# Nanobody substitutions against a bacterial cytotoxic translational repressor

The target is the cytotoxic translational repressor of a bacterial toxin-antitoxin stability system.

Target sequence: MPAKVPPFKLQFETIFLESYSRLKPTEQKVIDKAVRRLTTNPRHPSLAIHKAKNAEGKYAEGGNDVFIAYASKSLRVTFEYGPKPGMIAFRNCGYHETCERKI

Starting nanobody, numbered sequentially along the chain: QVQLVETGGGLVQAGGSLRLSCATSGFTFDRYPMGWYRQAPGKERELVASIFSSGGTLYADSVKGRFTISRDNAKNTISLEMNSLKPDDTAVYYCNIGGSRRLYGDNWGQGTQVTVSS

A model of the two together, with the target as the first chain:
């Protein structure tokens, strides 16, 4: 796996933006904080990043892996590295069940 | 339909300042993160600064400390205050929703040209 060095340039997928727009403002603030942390320090302990078991990403740059980060106890962000070196693509966000159903 | 109109560009000497403005319509502005992008000739469009619905911001390293993004949800506008401008900042500047190219990617405005002379 290639080394990934922050800060990352970010990209938002369509599903991410639609999910984000449906969240309450207080939930959006939580997602915003997680996104900022992912782009600057993905090893921050609060993110608890893990690989999605049954999901395949779009980008070979990230090994076609999809990752899940905690934004809070109940809120998640899903992402992959790519499409180019130094980039992170945010795929979805929201409550655990909803976000991971459309990872 | 989404409309994005960028203004405020111009020719400025290195070390100078400019303030860009972006008027938006056709979507629920306050529900989305917004961004300023730039594209120099022969290069890909890149995200320069983002501002989230909550007011939090992110900047590309090349502009951090020199550029300030802000939003006015009452007027559905975002702005980019650019200080200490460098020739490398020369580009057409665009605004758009958060960096997603798929949902609104084909609704780019005409952009506003910023030219920084040495």
């Amino acid at each position: 796996m290639p080394a990934k060095v922050p800060p990352f340039k970010l990209q938002f997928e369509t599903i991410f933006l639609e999910s984000y727009s449906r969240l309450k403002p207080t939930e959006q603030k939580v997602i915003d904080k997680a996104v900022r942390r992912l782009t600057t320090n993905p090893r921050h302990p609060s993110l608890a990043i893990h690989k999605a078991k049954n999901a395949e990403g779009k980008y070979a740059e990230g090994g076609n892996d999809v990752f899940i980060a905690y934004a809070s106890k109940s809120l998640r962000v899903t992402f992959e590295y790519g499409p180019k070196p130094g980039m992170i693509a945010f795929r979805n966000c929201g409550y655990h069940e909803t976000c991971e159903r459309k990872i | 339909q989404v409309q994005l109109v960028e203004t405020g560009g111009g020719l400025v000497q290195a070390g100078g300042s400019l303030r860009l403005s972006c008027a938006t319509s056709g979507f629920t502005f306050d529900r989305y993160p917004m961004g300023w992008y730039r594209q120099a000739p022969g290069k890909e469009r890149e995200l320069v600064a983002s501002i989230f619905s909550s007011g939090g911001t992110l900047y590309a390293d090349s502009v951090k400390g020199r550029f300030t993004i802000s939003r006015d949800n009452a007027k559905n506008t975002i702005s980019l205050e650019m200080n200490s401008l460098k020739p490398d900042d020369t580009a057409v500047y665009y605004c758009n929703i958060g960096g997603s190219r798929r949902l609104y990617g084909d609704n780019w405005g005409q952009g506003t040209q910023v030219t920084v002379s040495s």

All structures and binding outcomes here are computed predictions, not measurements.

## The CDR2 contact with target Tyr20

The first candidate places alanine at the binder's Ser53, which rests against target Tyr20 and hydrogen-bonds to it through the backbone. The change increases predicted affinity, and the candidate becomes the incumbent, on which further substitutions are made. Ala53 keeps both interactions, suggesting that the hydroxyl is dispensable and a methyl group suits the neighbouring ring.

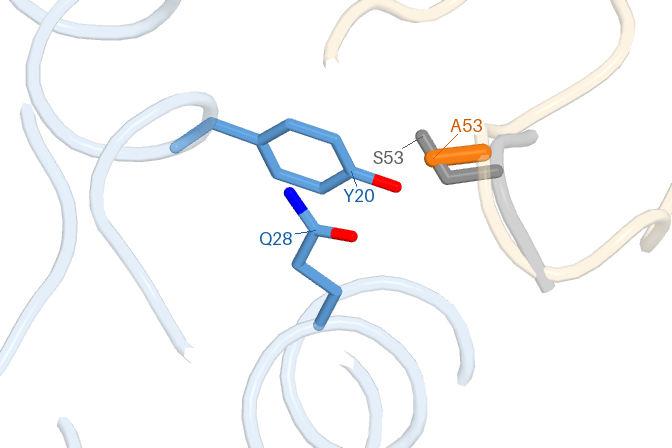
Alanine (orange) in place of Ser53 (gray), with target Tyr20 and Gln28 in blue. These views use one predicted model apiece and draw its polar contacts as dashes; the text goes by what most predictions agree on, which may be fewer bonds.

## CDR3 along the target strand

Leucine replaces the binder's Gly99, which only grazes Leu10, Gln11 and Phe12 on a target strand. The result is a decline in predicted binding. Leu99 does lie against Phe12, so the cost may come from crowding or from losing glycine's backbone freedom.

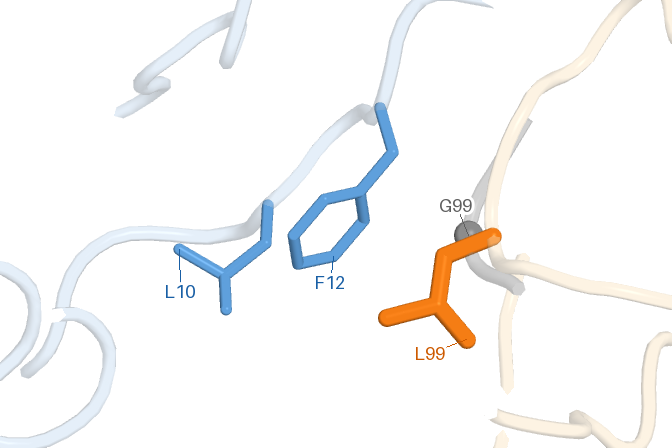
Leucine in place of Gly99, with target Leu10 and Phe12.

Threonine is next tried in place of the same lightly engaged Gly99. Modelling suggests poorer binding, and glycine stays. Thr99 contacts target Phe12 and hydrogen-bonds to its backbone, but this apparently fails to repay the loss of a small, flexible residue.

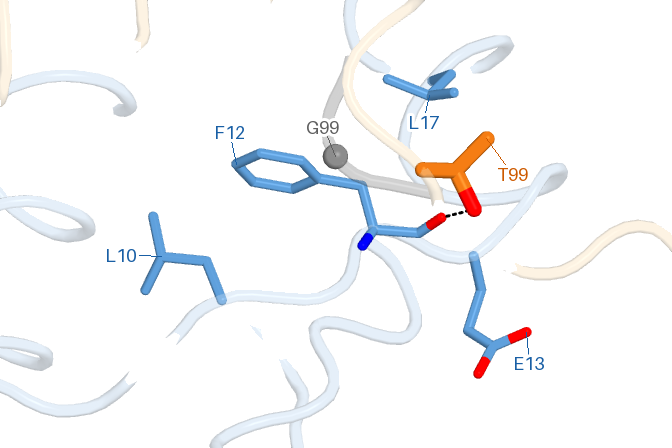
Threonine in place of Gly99, with target Leu10, Phe12, Glu13 and Leu17.

## CDR1 and the helix around target Ser21

Phenylalanine takes the place of the binder's Tyr32, which leans on target Leu17 and Ser21. The change sharply decreases predicted affinity. No reliable binding pose emerges. Since only the hydroxyl is removed, that group probably matters, although the contacts do not show why.

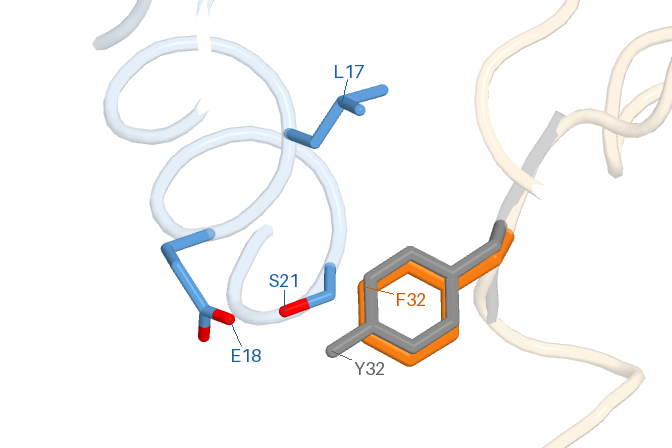
Phenylalanine in place of Tyr32, overlaid on the incumbent's pose, with target Leu17, Glu18 and Ser21.

The next candidate combines histidine in place of Arg31, phenylalanine in place of Tyr32 and, in CDR2, serine in place of Phe52. Arg31 hydrogen-bonds to the backbone of target Ser21 and Leu23, and through its own backbone to Gln28. Tyr32 meets target Leu17 and Ser21, while Phe52 covers target Phe12, Asp32 and Val35. Together the substitutions bring a steep decline in predicted binding. The complex cannot be modelled with confidence, and because Phe32 alone has that effect, the other two cannot be judged.

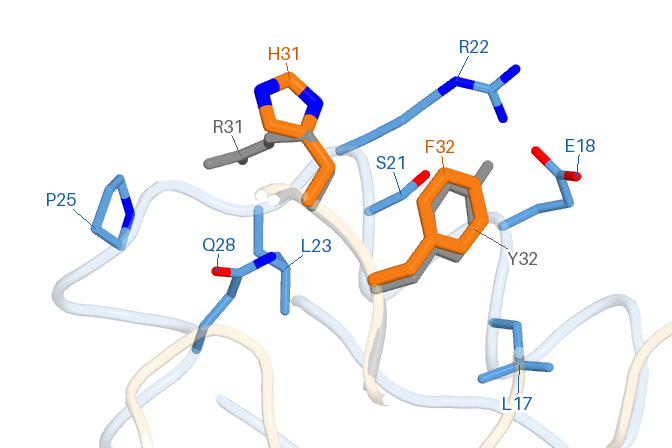
Histidine and phenylalanine in place of Arg31 and Tyr32, overlaid on the incumbent's pose, with target Leu17, Ser21, Leu23 and Gln28.

## CDR2 near target Arg36, and CDR3

Isoleucine replaces Gly56, asparagine replaces Thr57 and phenylalanine replaces Tyr104. In the incumbent, the first two positions brush target Arg36, and the third brushes Glu18. Modelling suggests better binding, and all three are carried forward. Ile56 lies against target Asp32, Lys33 and Arg36, whereas Asn57 remains peripheral and Phe104 finds no consistent partner. The binder's Ile97 gains contact with target Leu17, while its Glu46 loses a salt bridge to target Lys9. Isoleucine may help by covering the hydrocarbon portions of charged side chains, but its contribution is not isolated.

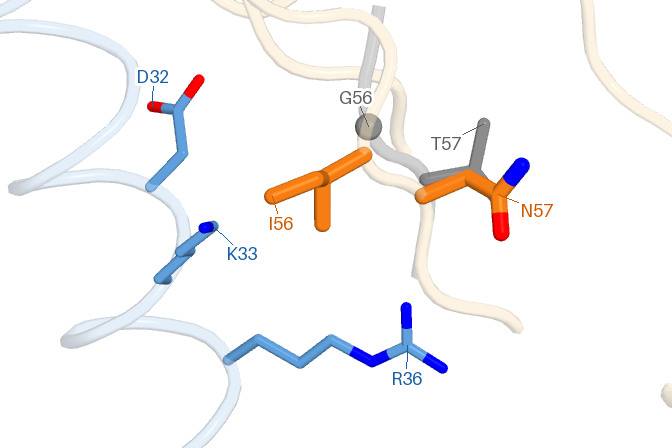
Isoleucine and asparagine in place of Gly56 and Thr57, with target Asp32, Lys33 and Arg36.

Isoleucine is then put in place of Gly98, a CDR3 residue that scarcely reaches target Phe12. The change increases predicted affinity and joins the incumbent. Ile98 packs against Phe12, and the binder's Arg31 gains a side-chain hydrogen bond to target Gln28, although Tyr32 and Ile97 lose contact with target Leu17. Burial of the aromatic ring is a likely source of the gain.

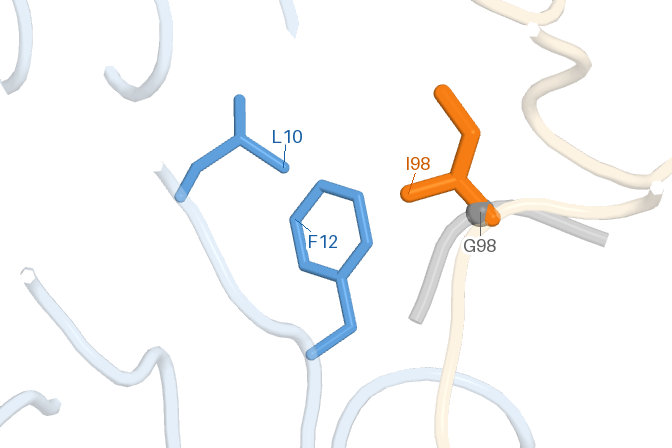
Isoleucine in place of Gly98, with target Leu10 and Phe12.

## The loops facing target Phe12, Tyr20 and Asp32

Serine replaces Pro33 in CDR1, which nestles against target Phe12, Leu17 and Tyr20. What follows is a large decline in predicted binding. There is no dependable pose to inspect, but a polar, more flexible serine probably supplies neither proline's nonpolar surface nor its restraint on the loop.

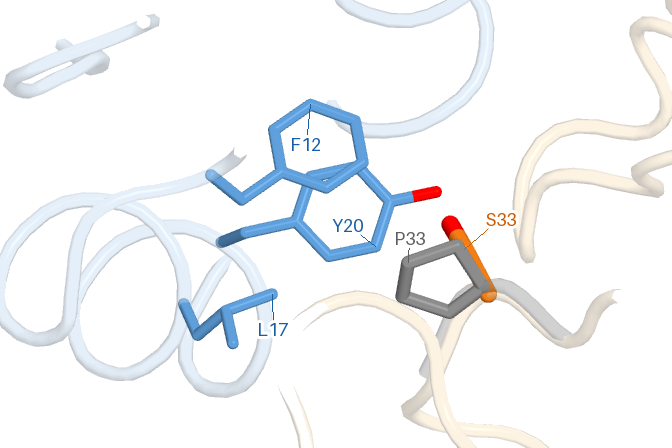
Serine in place of Pro33, overlaid on the incumbent's pose, with target Phe12, Leu17 and Tyr20.

Tryptophan takes the place of Ser54 in CDR2, which touches target Lys29 and hydrogen-bonds to Asp32 through both backbone and hydroxyl. Modelling suggests much poorer binding. The candidate has no well-defined placement on the target, plausibly because the indole is too large for a site that fits serine.

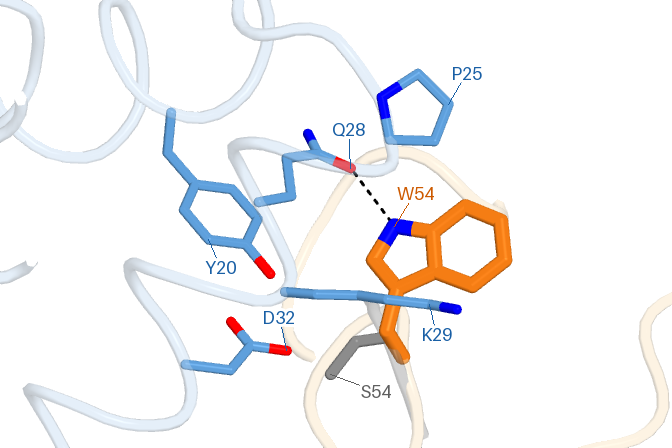
Tryptophan in place of Ser54, with target Tyr20, Pro25, Gln28, Lys29 and Asp32.

Glutamine in place of Ser54 alters the same contact with target Lys29 and Asp32. The change greatly decreases predicted affinity. Gln54 touches target Pro25, Gln28 and Lys29 and hydrogen-bonds to Gln28, but the bonds to Asp32 disappear, as does the binder's Arg31 side-chain bond to Gln28. Both replacements point to a need for a short hydrogen-bond donor beside Asp32.

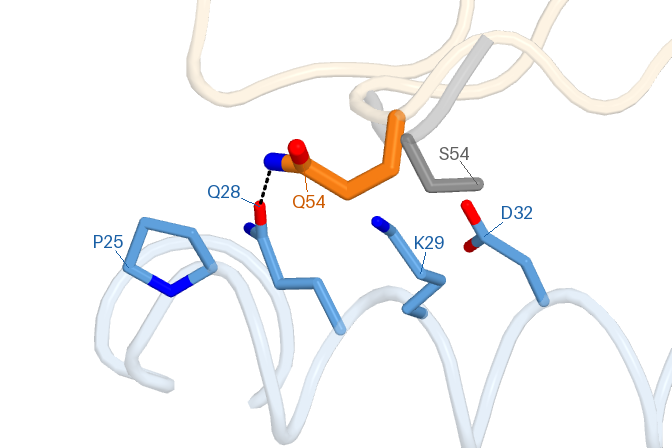
Glutamine in place of Ser54, with target Pro25, Gln28, Lys29 and Asp32.

Another candidate has serine in place of Ala53, leucine in place of Ile98 and glycine in place of Ser100. Ala53 meets target Tyr20, Ile98 meets Phe12, and Ser100 forms a backbone-to-backbone hydrogen bond with Phe12. The combination yields a decline in predicted binding. Ser53 and Leu98 keep their partners, but Gly100 loses the hydrogen bond and only skims target Leu17. The binder's Pro33 and Leu103 also part from target Phe12 and Leu17, respectively. A looser CDR3 is plausible, though no single substitution can be blamed.

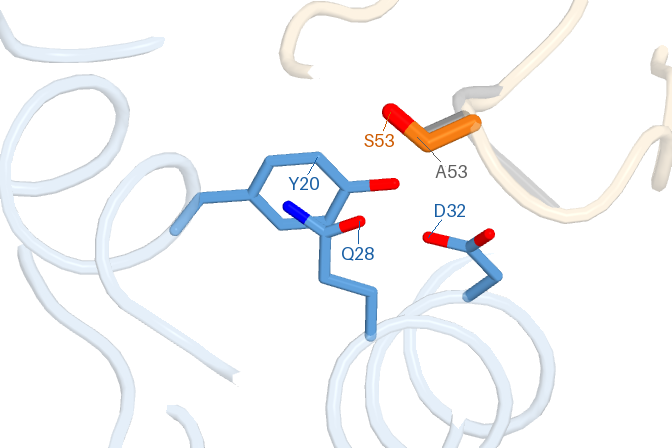
Serine in place of Ala53, with target Tyr20, Gln28 and Asp32.

Arginine replaces the binder's Tyr32, which at this stage rests on target Ser21. Modelling suggests far poorer binding. No trustworthy pose results, and with phenylalanine also disfavoured, the position seems to need ring and hydroxyl together.

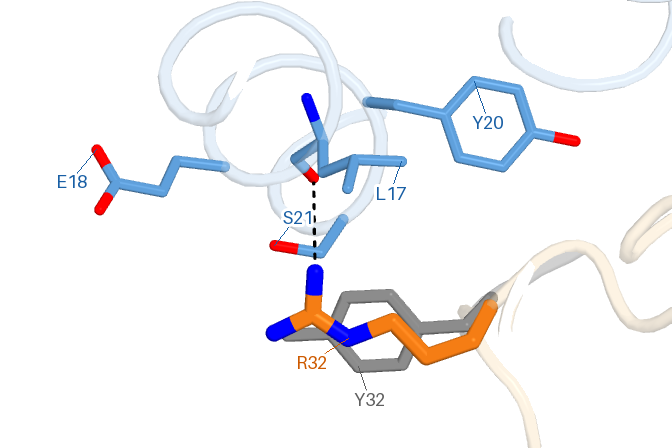
Arginine in place of Tyr32, overlaid on the incumbent's pose, with target Leu17, Glu18, Tyr20 and Ser21.

## The helical surfaces at target Thr14 and Arg36

Glycine takes the place of Leu103 in CDR3, which lies across target Thr14, Leu17 and Glu18. This brings an improvement in predicted binding and a new incumbent. Gly103 hardly reaches Thr14, but the binder's Tyr32 regains target Leu17, framework Leu47 meets target Leu10, and Glu46 recovers its salt bridge to target Lys9. Removing the side chain may let the rest of the binder seat more closely.

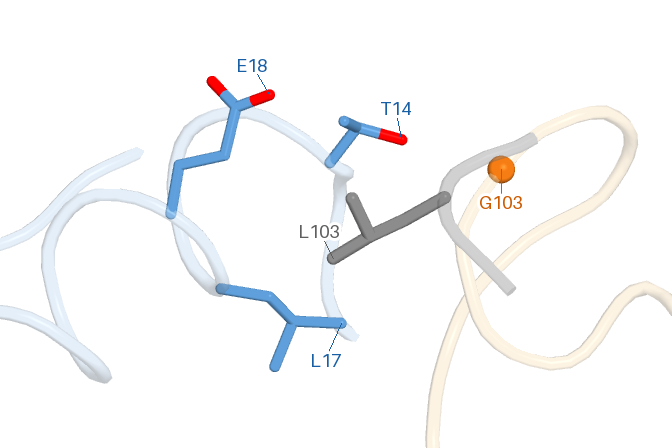
Glycine in place of Leu103, with target Thr14, Leu17 and Glu18.

Aspartate replaces Leu58 in CDR2, which packs against target Arg36. The change strongly decreases predicted affinity. Despite its complementary charge, Asp58 forms no salt bridge and makes only glancing contact with Arg36 and Thr39. The Glu46 salt bridge is lost, as is contact between the binder's Phe52 and target Leu10. This arginine appears to serve as a packing surface, to which leucine is better suited.

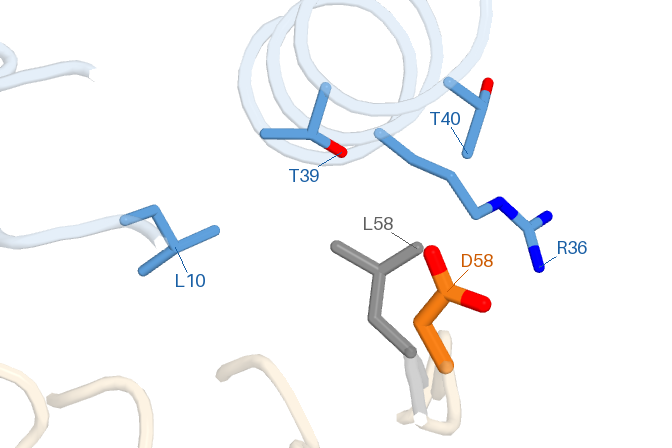
Aspartate in place of Leu58, with target Leu10, Arg36, Thr39 and Thr40.

## CDR3 over target Leu10 and Phe12

Leucine is tried on its own in place of Ile98, which now spans target Leu10 and Phe12. Modelling suggests poorer binding. Leu98 keeps only Phe12, the binder's Pro33 and Phe52 lose target Phe12 and Leu10, respectively, and the Glu46 salt bridge breaks. As the two side chains are isomers, the difference probably lies in isoleucine's branching close to the backbone.

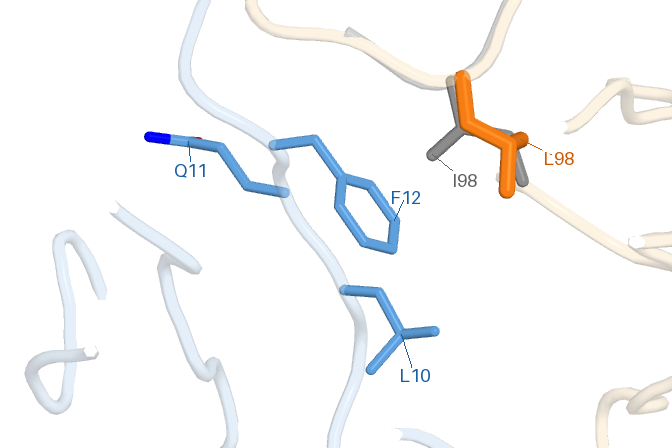
Leucine in place of Ile98, with target Leu10, Gln11 and Phe12.

Proline replaces the binder's Gly99, now in faint contact with target Gln11, Phe12 and Leu17. The outcome is a steep decline in predicted binding. Pro99 itself engages little. The binder's Ser100 and Arg102 gain hydrogen bonds to target Thr14, but its Arg101 approaches the like charge of target Lys58. The Glu46 salt bridge, the Arg31 side-chain bond to target Gln28 and the Phe52 contact with target Leu10 all vanish. As with leucine and threonine, the loop seems to need glycine's small size or flexibility.

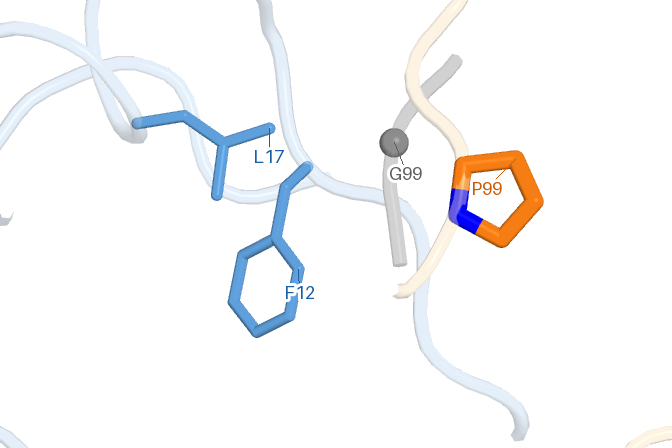
Proline in place of Gly99, with target Phe12 and Leu17.

## The interface as a whole

The best design carries Ala53, Ile56, Asn57, Ile98, Gly103 and Phe104. It is predicted to bind far better than the starting nanobody, and its interface is modelled with confidence.

Final sequence: QVQLVETGGGLVQAGGSLRLSCATSGFTFDRYPMGWYRQAPGKERELVASIFASGINLYADSVKGRFTISRDNAKNTISLEMNSLKPDDTAVYYCNIIGSRRGFGDNWGQGTQVTVSS

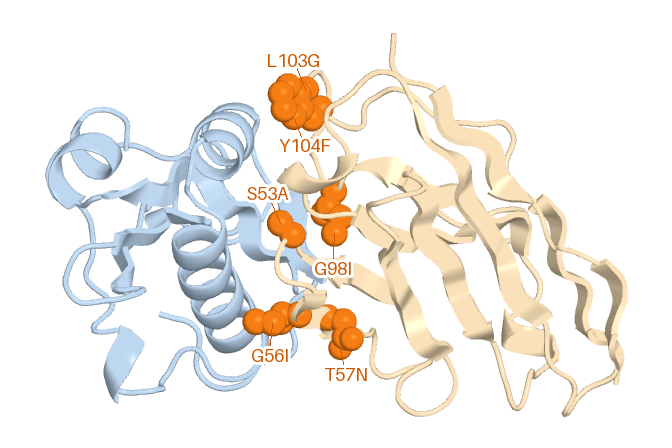
The final complex, with the target pale blue, the binder pale orange and side chains that differ from the start as orange spheres.

The predictions favour a binder that covers target Leu10, Phe12, Leu17 and Tyr20 with closely fitting, largely nonpolar side chains: Tyr32, Pro33, Phe52, Ala53 and Ile98. Ile56 and Leu58 extend this packing to target Arg36, and Phe104 now rests on target Thr14 and Leu17, though its separate value is untested. Around these, Arg31 hydrogen-bonds to target Ser21, Leu23 and Gln28, Ser54 to target Asp32, and Ser100 to target Phe12 and Glu13. Framework Glu44 and Glu46 pair with target Lys84 and Lys9.

The predictions also favour glycine at binder positions 99 and 103, where the larger residues tried fare worse even when they add contact. They argue against bulk at 54, aspartate at 58, leucine at 98, serine at 33, and phenylalanine or arginine at 32.